Mutational analysis of a minibinder against Prunus profilin

Target, profilin from Prunus: MSWQQYVDDHLMCDIDGNRLTAAAILGQDGSVWSQSATFPAFKPEEIAAILKDFDQPGTLAPTGLFLGGTKYMVIQGEAGAVIRGKKGSGGITVKKTNQALIIGIYDEPLTPGQCNMIVERLGDYLIEQGL

Starting binder: SLYNDPNMTEDEWLDGFFEIVEEEVKKVETEEDVERGFDNALEQLYRLNPKFAELYEEELKQNIRFLLEKRLKEVNQ

Structure prediction before any mutation:
């Protein structure tokens, strides 16, 4: 399965008539392995700040998580493994694997729990594959 | 700070969230300060814009408490 098929078929999948707004799989150097057509243009410093929080949990919470110029309120995550953010009725989930970052962006009617499930199950699968 | 802007956007309210919480975090020295800061920050955010505060309510409570407690640990080290 190609990296684009992971995004198209496993992240941008249909869940009860709903889907993520955008999704991507990035290398931990900020390189794009694959992304949805809807994924926002982002800056390297945004990815670096996310990686810093994975290394030192809690560093994003005082100022927010930024991606594509959008600021998210950081909410409960899993230290070193998952960072989650909220903006309005939508949000973002970032899952760290051994080699990648899996990112899902959602809005209503998709729920935060559905976004977390979609992103984290792919991330867990990739970790099992040594990625 | 855009506190008095009659056309406050969600982004502006969110910026206000970080500012209001930072000011309460700076006051933390004891466990009582955490509880007081939580109540004060939540009240201020609702007064600033109740619609946006309601939209984020569960996340507000979690984030405010996290930041205040993080500060308490730092000052007690």
């Amino acid at each position: 399965m190609s990296w684009q098929q992971y995004v198209d078929d496993h992240l941008m999948c249909d869940i009860d008539g709903n889907r993520l707004t955008a999704a991507a799989i990035l290398g931990q150097d900020g390189s794009v392995w694959s992304q949805s057509a809807t994924f926002p243009a982002f800056k390297p410093e945004e990815i670096a700040a996310i990686l810093k929080d994975f290394d030192q949990p809690g560093t994003l919470a005082p100022t927010g998580l930024f991606l594509g110029g959008t600021k998210y309120m950081v909410i409960q995550g899993e230290a070193g493994a998952v960072i989650r953010g909220k903006k309005g009725s939508g949000g973002i989930t970032v899952k760290k694997t051994n080699q990648a970052l899996i990112i899902g962006i959602y809005d209503e009617p998709l729920t935060p729990g559905q976004c977390n499930m979609i992103v984290e199950r792919l991330g867990d699968y990739l970790i099992e594959q040594g990625l | 700070s855009l506190y008095n802007d009659p056309n406050m956007t969600e982004d502006e309210w969110l910026d206000g969230f970080f500012e209001i919480v930072e000011e309460e975090v700076k006051k933390v020295e004891t466990e009582e300060d955490v509880e007081r800061g939580f109540d004060n920050a939540l009240e201020q955010l609702y007064r600033l814009n109740p619609k946006f505060a309601e939209l984020y309510e569960e996340e507000l409570k979690q984030n405010i408490r996290f930041l205040l407690e993080k500060r308490l640990k730092e000052v007690n080290q």

All structures and binding outcomes described here came from computation rather than experiment.

1. E22A replaced a glutamate in binder helix 1 that made no lasting contact with profilin. It likely made the binder tighter than the starting design and was carried forward. A22 made no lasting contact either, so the contacts did not explain the gain.

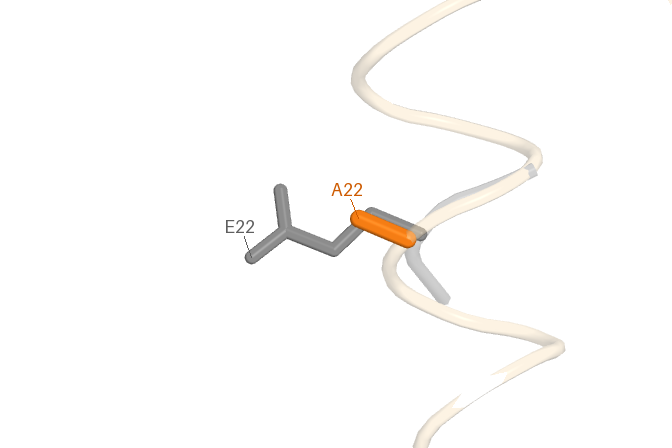
Close-up of binder mutation E22A, with the old side chain gray and the new one orange; target residues, blue in close-ups, are too distant to appear. Throughout, dashed lines are the polar contacts of just the one model drawn; only those that persist from model to model count as bonds in the text.

2. E59L/L67A altered helix 3, where E59 lay against target I75 and formed a salt bridge with target K86, and L67 rested on target A61 and P62. The pair was expected to weaken binding greatly relative to the best design so far. No reliable bound arrangement emerged. Losing the charge pair, the leucine's nonpolar bulk or both may have been responsible.

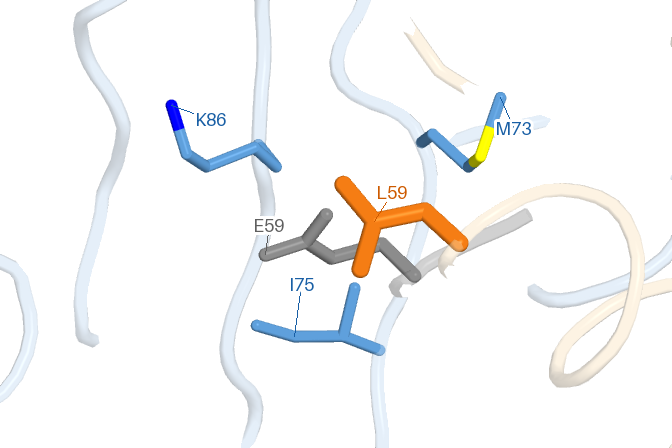
Binder mutation E59L beside target M73, I75 and K86.

3. W13F/F18Y changed two aromatics in helix 1: W13 touched target M73, and F18 nestled against target P62, T63, G64 and K71. Predicted affinity fell sharply. The mutant could not be placed on profilin with confidence, and the effects of the smaller ring and the added hydroxyl could not be separated.

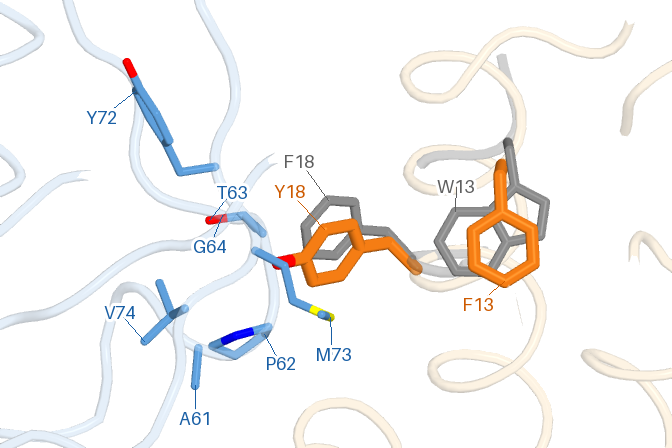
Binder mutations W13F/F18Y with target residues including P62, T63, G64 and M73.

4. L67K put lysine in place of the helix 3 leucine that contacted target A61 and P62. The mutant was likely a far looser binder than the best design so far. Its position on the target was uncertain, plausibly because alanine and proline offer a charged side chain nothing to pair with.

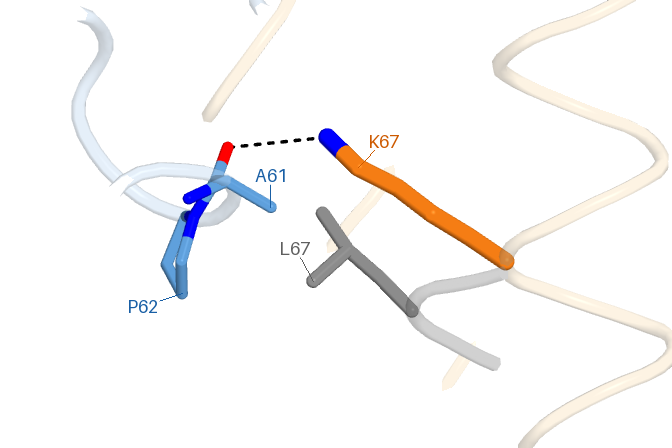
Binder mutation L67K beside target A61 and P62.

5. D11N/D15E modified the helix 1 aspartates that formed salt bridges with target K87 and K71, respectively. Binding was expected to weaken markedly. N11 made only a hydrogen bond to target K87, which also lost its contact with binder L14, while E15 kept its bridge. Neutralizing position 11 was a plausible cause, although the longer acid at 15 may have contributed.

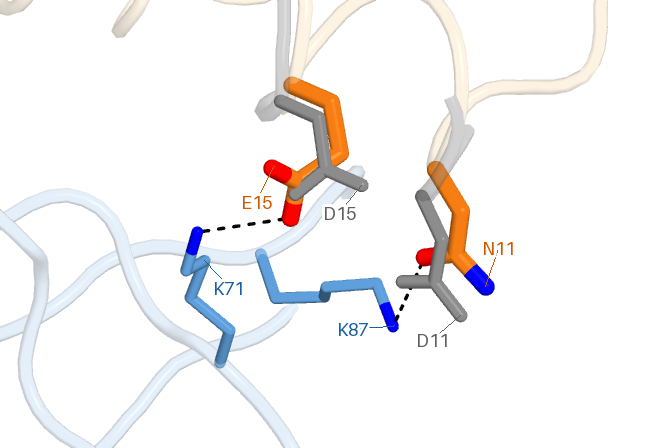
Binder mutations D11N/D15E with target K71 and K87.

6. L60W/F66Q changed helix 3 at L60, which grazed target M73, and F66, which lay over target G58 and A61. Computed affinity dropped steeply. W60 pressed against target M73, but Q66 had no stable partner, and binder L14 parted from target K87. Either removal of the phenyl ring or crowding by tryptophan could have accounted for the decline.

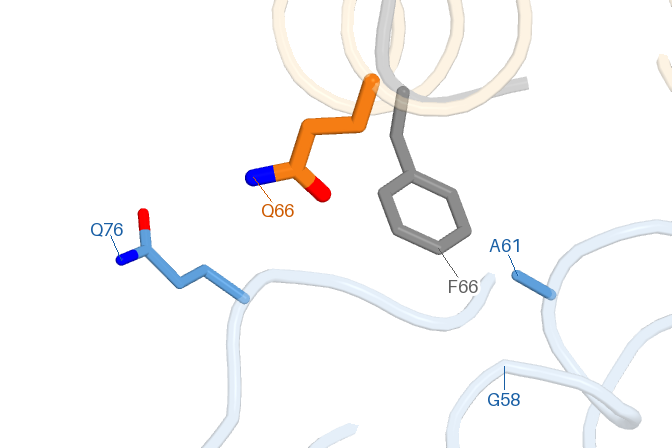
Binder mutation F66Q with target G58, A61 and Q76.

7. Q62H/N63E replaced neighbors in helix 3: Q62 brushed target Q76, and N63 hydrogen-bonded to the backbone of target V74. Together they likely made the binder much looser. H62 had no persistent contact, E63 lay along target V74 and I75 and bonded to the target Q76 backbone instead, and binder F66 left target G58. A carboxylate cannot donate hydrogen bonds as an amide does, which may have mattered beside this strand.

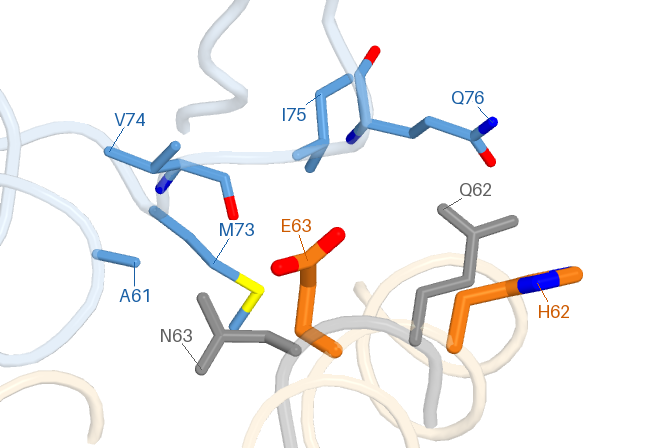
Binder mutations Q62H/N63E with target residues including V74, I75 and Q76.

8. F17L/F18V substituted smaller aliphatic residues in helix 1, where F17 met target M73 and F18 met target P62, T63, G64 and K71. The change was expected to weaken binding severely. No dependable complex was obtained, suggesting that at least one ring supplied surface that its replacement could not.

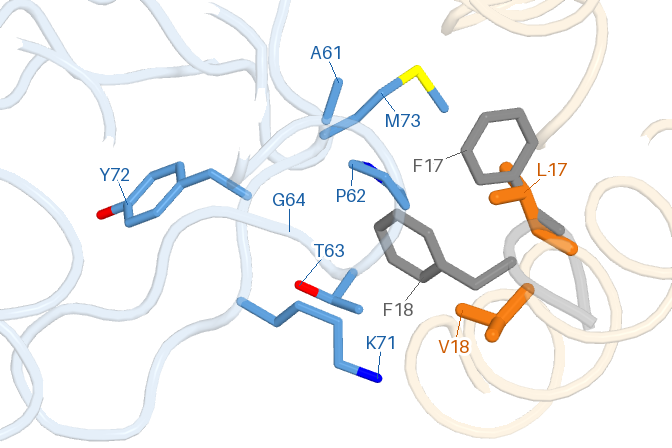
Binder mutations F17L/F18V, laid onto the earlier design's pose, with target residues including P62, T63, G64, K71 and M73.

9. E59D/N63H shortened the helix 3 acid that contacted target I75 and K86 and replaced the amide bonded to target V74. Modelled affinity fell substantially. Yet D59 retained its contacts, H63 bonded to the backbones of target A61 and V74 while touching target M73, and the binder L55 backbone gained a hydrogen bond to target K86. These contacts did not explain the loss.

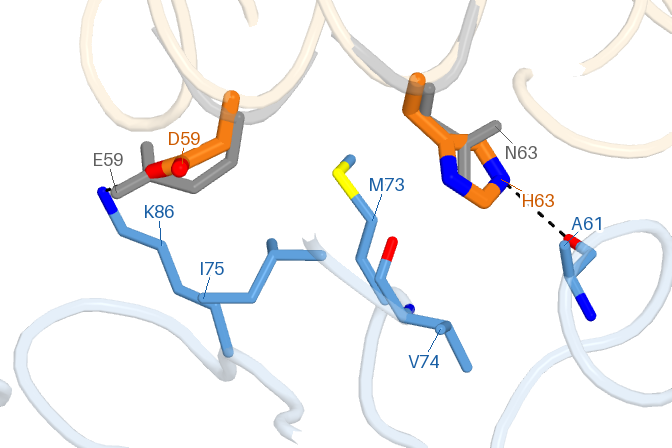
Binder mutations E59D/N63H with target A61, M73, V74, I75 and K86.

10. F52Y/Q62E altered helix 3 at F52, which had no regular target partner, and Q62, which only skimmed target Q76. The mutant was likely neither tighter nor looser than the best design so far and was not kept. Neither new residue engaged profilin consistently, which probably explained the tolerance.

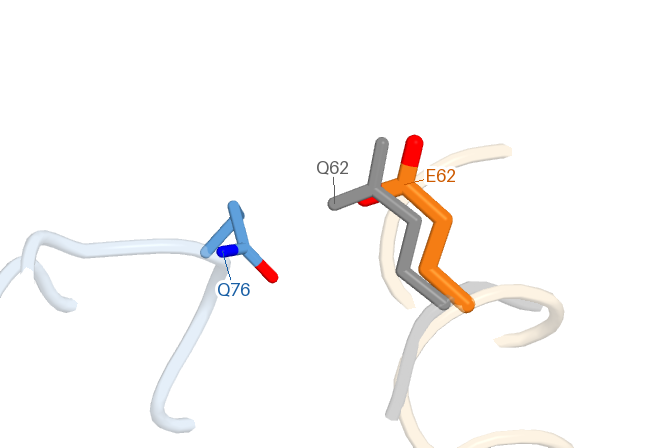
Binder mutation Q62E near target Q76.

11. F17Y/L45A added a hydroxyl to the helix 1 ring on target M73 and trimmed a helix 2 leucine with no sustained target contact. The pair was expected to improve binding and was carried forward alongside E22A. Y17 stayed on target M73, binder L14 reached target K71, and binder Q62 and N63 gained hydrogen bonds to the backbones of target Q76 and A61, respectively. The helices may have settled differently, but neither mutation could be credited alone.

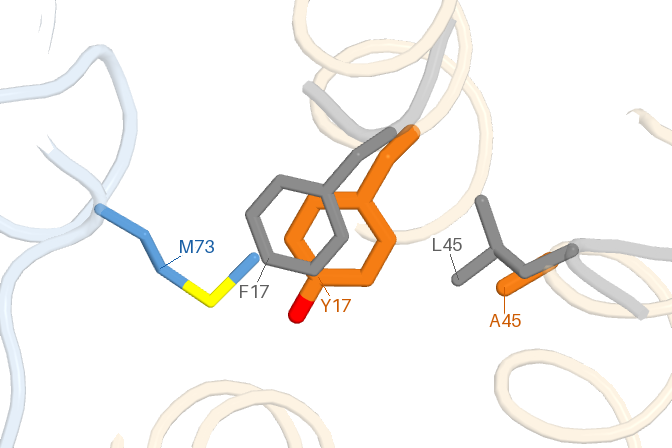
Binder mutations F17Y/L45A with target M73.

12. F18Y/E59D changed the helix 1 ring facing target P62, T63, G64 and K71, and the helix 3 acid facing target I75 and K86. Predicted affinity fell far below that of the best design so far. Both new residues kept those partners, but the hydrogen bonds gained in mutant 11 disappeared, as did the contact of binder L14 with target K87. An extra hydroxyl or a shorter acid may have shifted the wider interface.

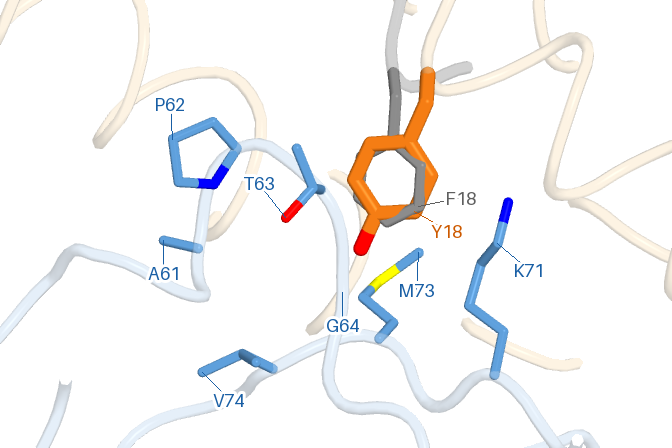
Binder mutation F18Y with target residues including P62, T63, G64 and K71.

13. Y17F/L60A restored phenylalanine at the helix 1 position on target M73 and shortened the helix 3 leucine that scarcely reached the same methionine. This likely gave a tighter binder, and both mutations were carried forward. F17 kept its contact, and A60, despite its size, now sat against target M73. A small residue may have let helix 3 approach more closely, consistent with the poor showing of the W60 mutant, although removing the hydroxyl could also have helped.

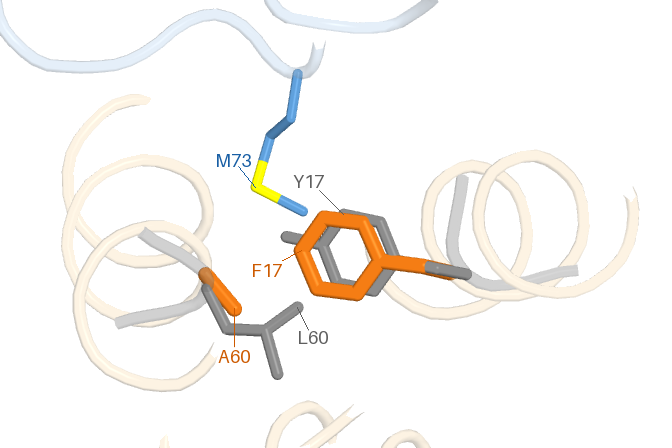
Binder mutations Y17F/L60A around target M73.

14. W13F reduced the helix 1 ring that touched target M73. It was expected to leave binding about as it was and was not retained. F13 made no stable contact, and binder L14 lost target K87. Binder Q62 traded its bond to target Q76 for contact with target I75, while binder F66 reached target Q76. These shifts may have balanced out. The result pointed to F18Y as the likelier liability in mutant 3, albeit in a different background.

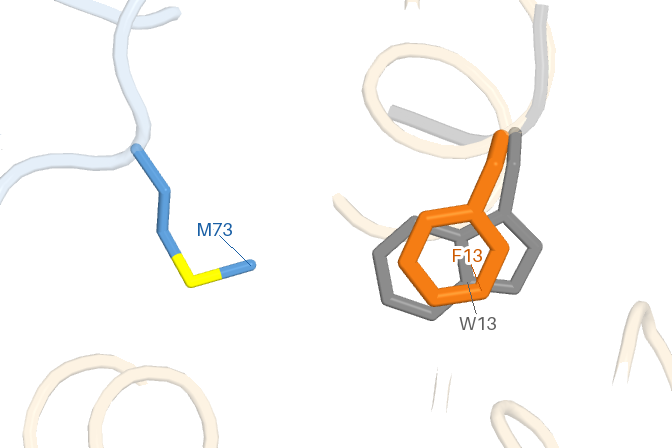
Binder mutation W13F near target M73.

15. L55F/N63A altered helix 3, where L55 touched target G88 and bonded through its backbone to target K86, and N63 touched target M73 and bonded to the backbones of target A61 and V74. Computed affinity declined sharply. F55 kept only the contact with target G88, and A63 merely grazed target V74. Binder F18, A60 and Q62 also lost their respective links to target K71, M73 and Q76. Removing the hydrogen bonds at 63 was a plausible cause, though the bulkier F55 could not be excluded.

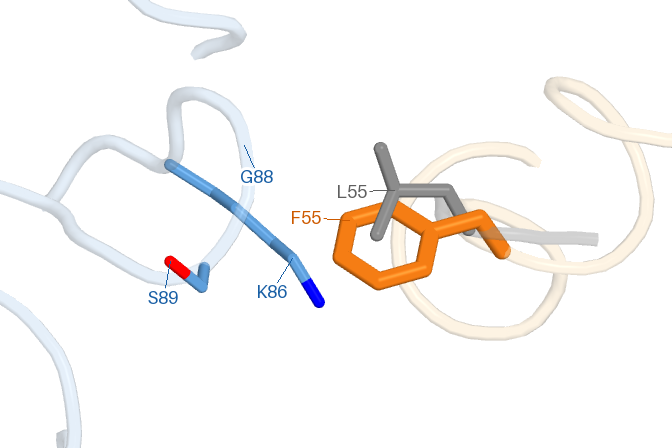
Binder mutation L55F with target K86, G88 and S89.

16. F17H/N63H placed histidines at helix 1 and helix 3 positions that touched target M73, the latter also bonding to target A61 and V74. The mutant likely bound about as tightly as the best design so far and was not adopted. Both histidines contacted target M73, as binder F18 now did, and H63 kept the bond to target A61 but not to V74. Histidine apparently could stand in as a ring and as a hydrogen-bonding group, which cast suspicion on E59D in mutant 9 without isolating it.

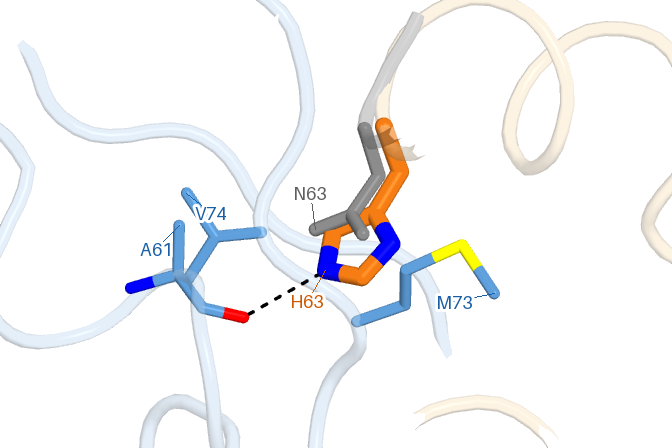
Binder mutation N63H with target A61, M73 and V74.

17. E12Q/E57L removed charges from helices 1 and 3 at positions without lasting target contacts. Predicted affinity stayed roughly where it was, and the mutations were not kept. Q12 and L57 likewise did not engage profilin, suggesting that these acids mattered little to the interface.

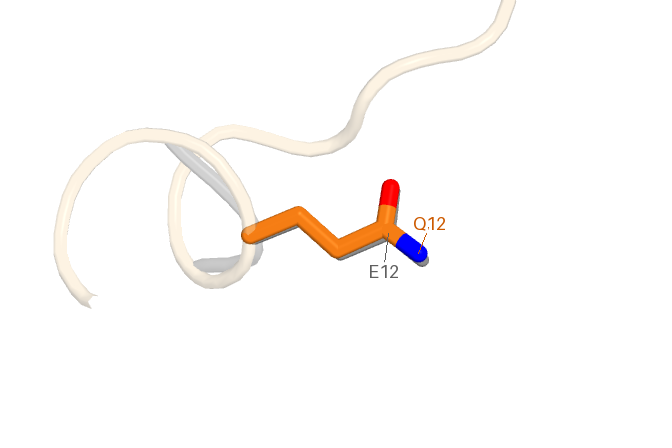
Binder mutation E12Q, with no target residue near enough to be drawn.

The best design overall was mutant 13, which differed from the start by E22A/L45A/L60A. It had a confidently modelled interface and was predicted to bind far better than the starting design.

Final binder: SLYNDPNMTEDEWLDGFFEIVAEEVKKVETEEDVERGFDNALEQAYRLNPKFAELYEEEAKQNIRFLLEKRLKEVNQ

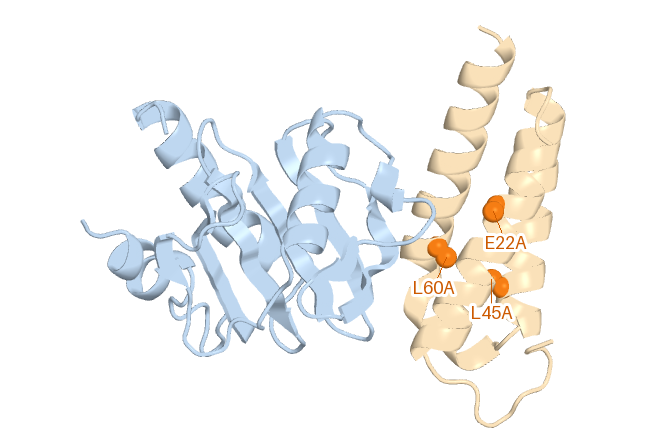
The final complex, with profilin pale blue, the binder pale orange and the side chains that differ from the start as orange spheres.

Taken together, the predictions favored a binder that surrounded target M73 with nonpolar surface from helices 1 and 3, supplied by W13, L14, F17, Y56 and a small residue, A60. Binder positions 13 and 17 accepted other rings. Along the target stretch from G58 to G64, the preferred binder residues were phenylalanine at 18 and 66 and leucine at 67.

Around this core, the predictions favored acids facing the target's lysines: binder D11 with target K87, binder D15 with target K71, and binder E59 with target K86. They also favored hydrogen bonds to the target backbone, made by binder E10 and Y56 at target G88 and by asparagine, or possibly histidine, at binder position 63.

The clearest thing to avoid was lysine at binder position 67. Tyrosine or valine at 18, leucine or aspartate at 59, and glutamate or alanine at 63 appeared only in double mutants predicted to bind far worse, so the case against each was less direct; the same held for the mutations in D11N/D15E and L60W/F66Q. Even conservative substitutions that preserved their own contacts could carry a large predicted cost.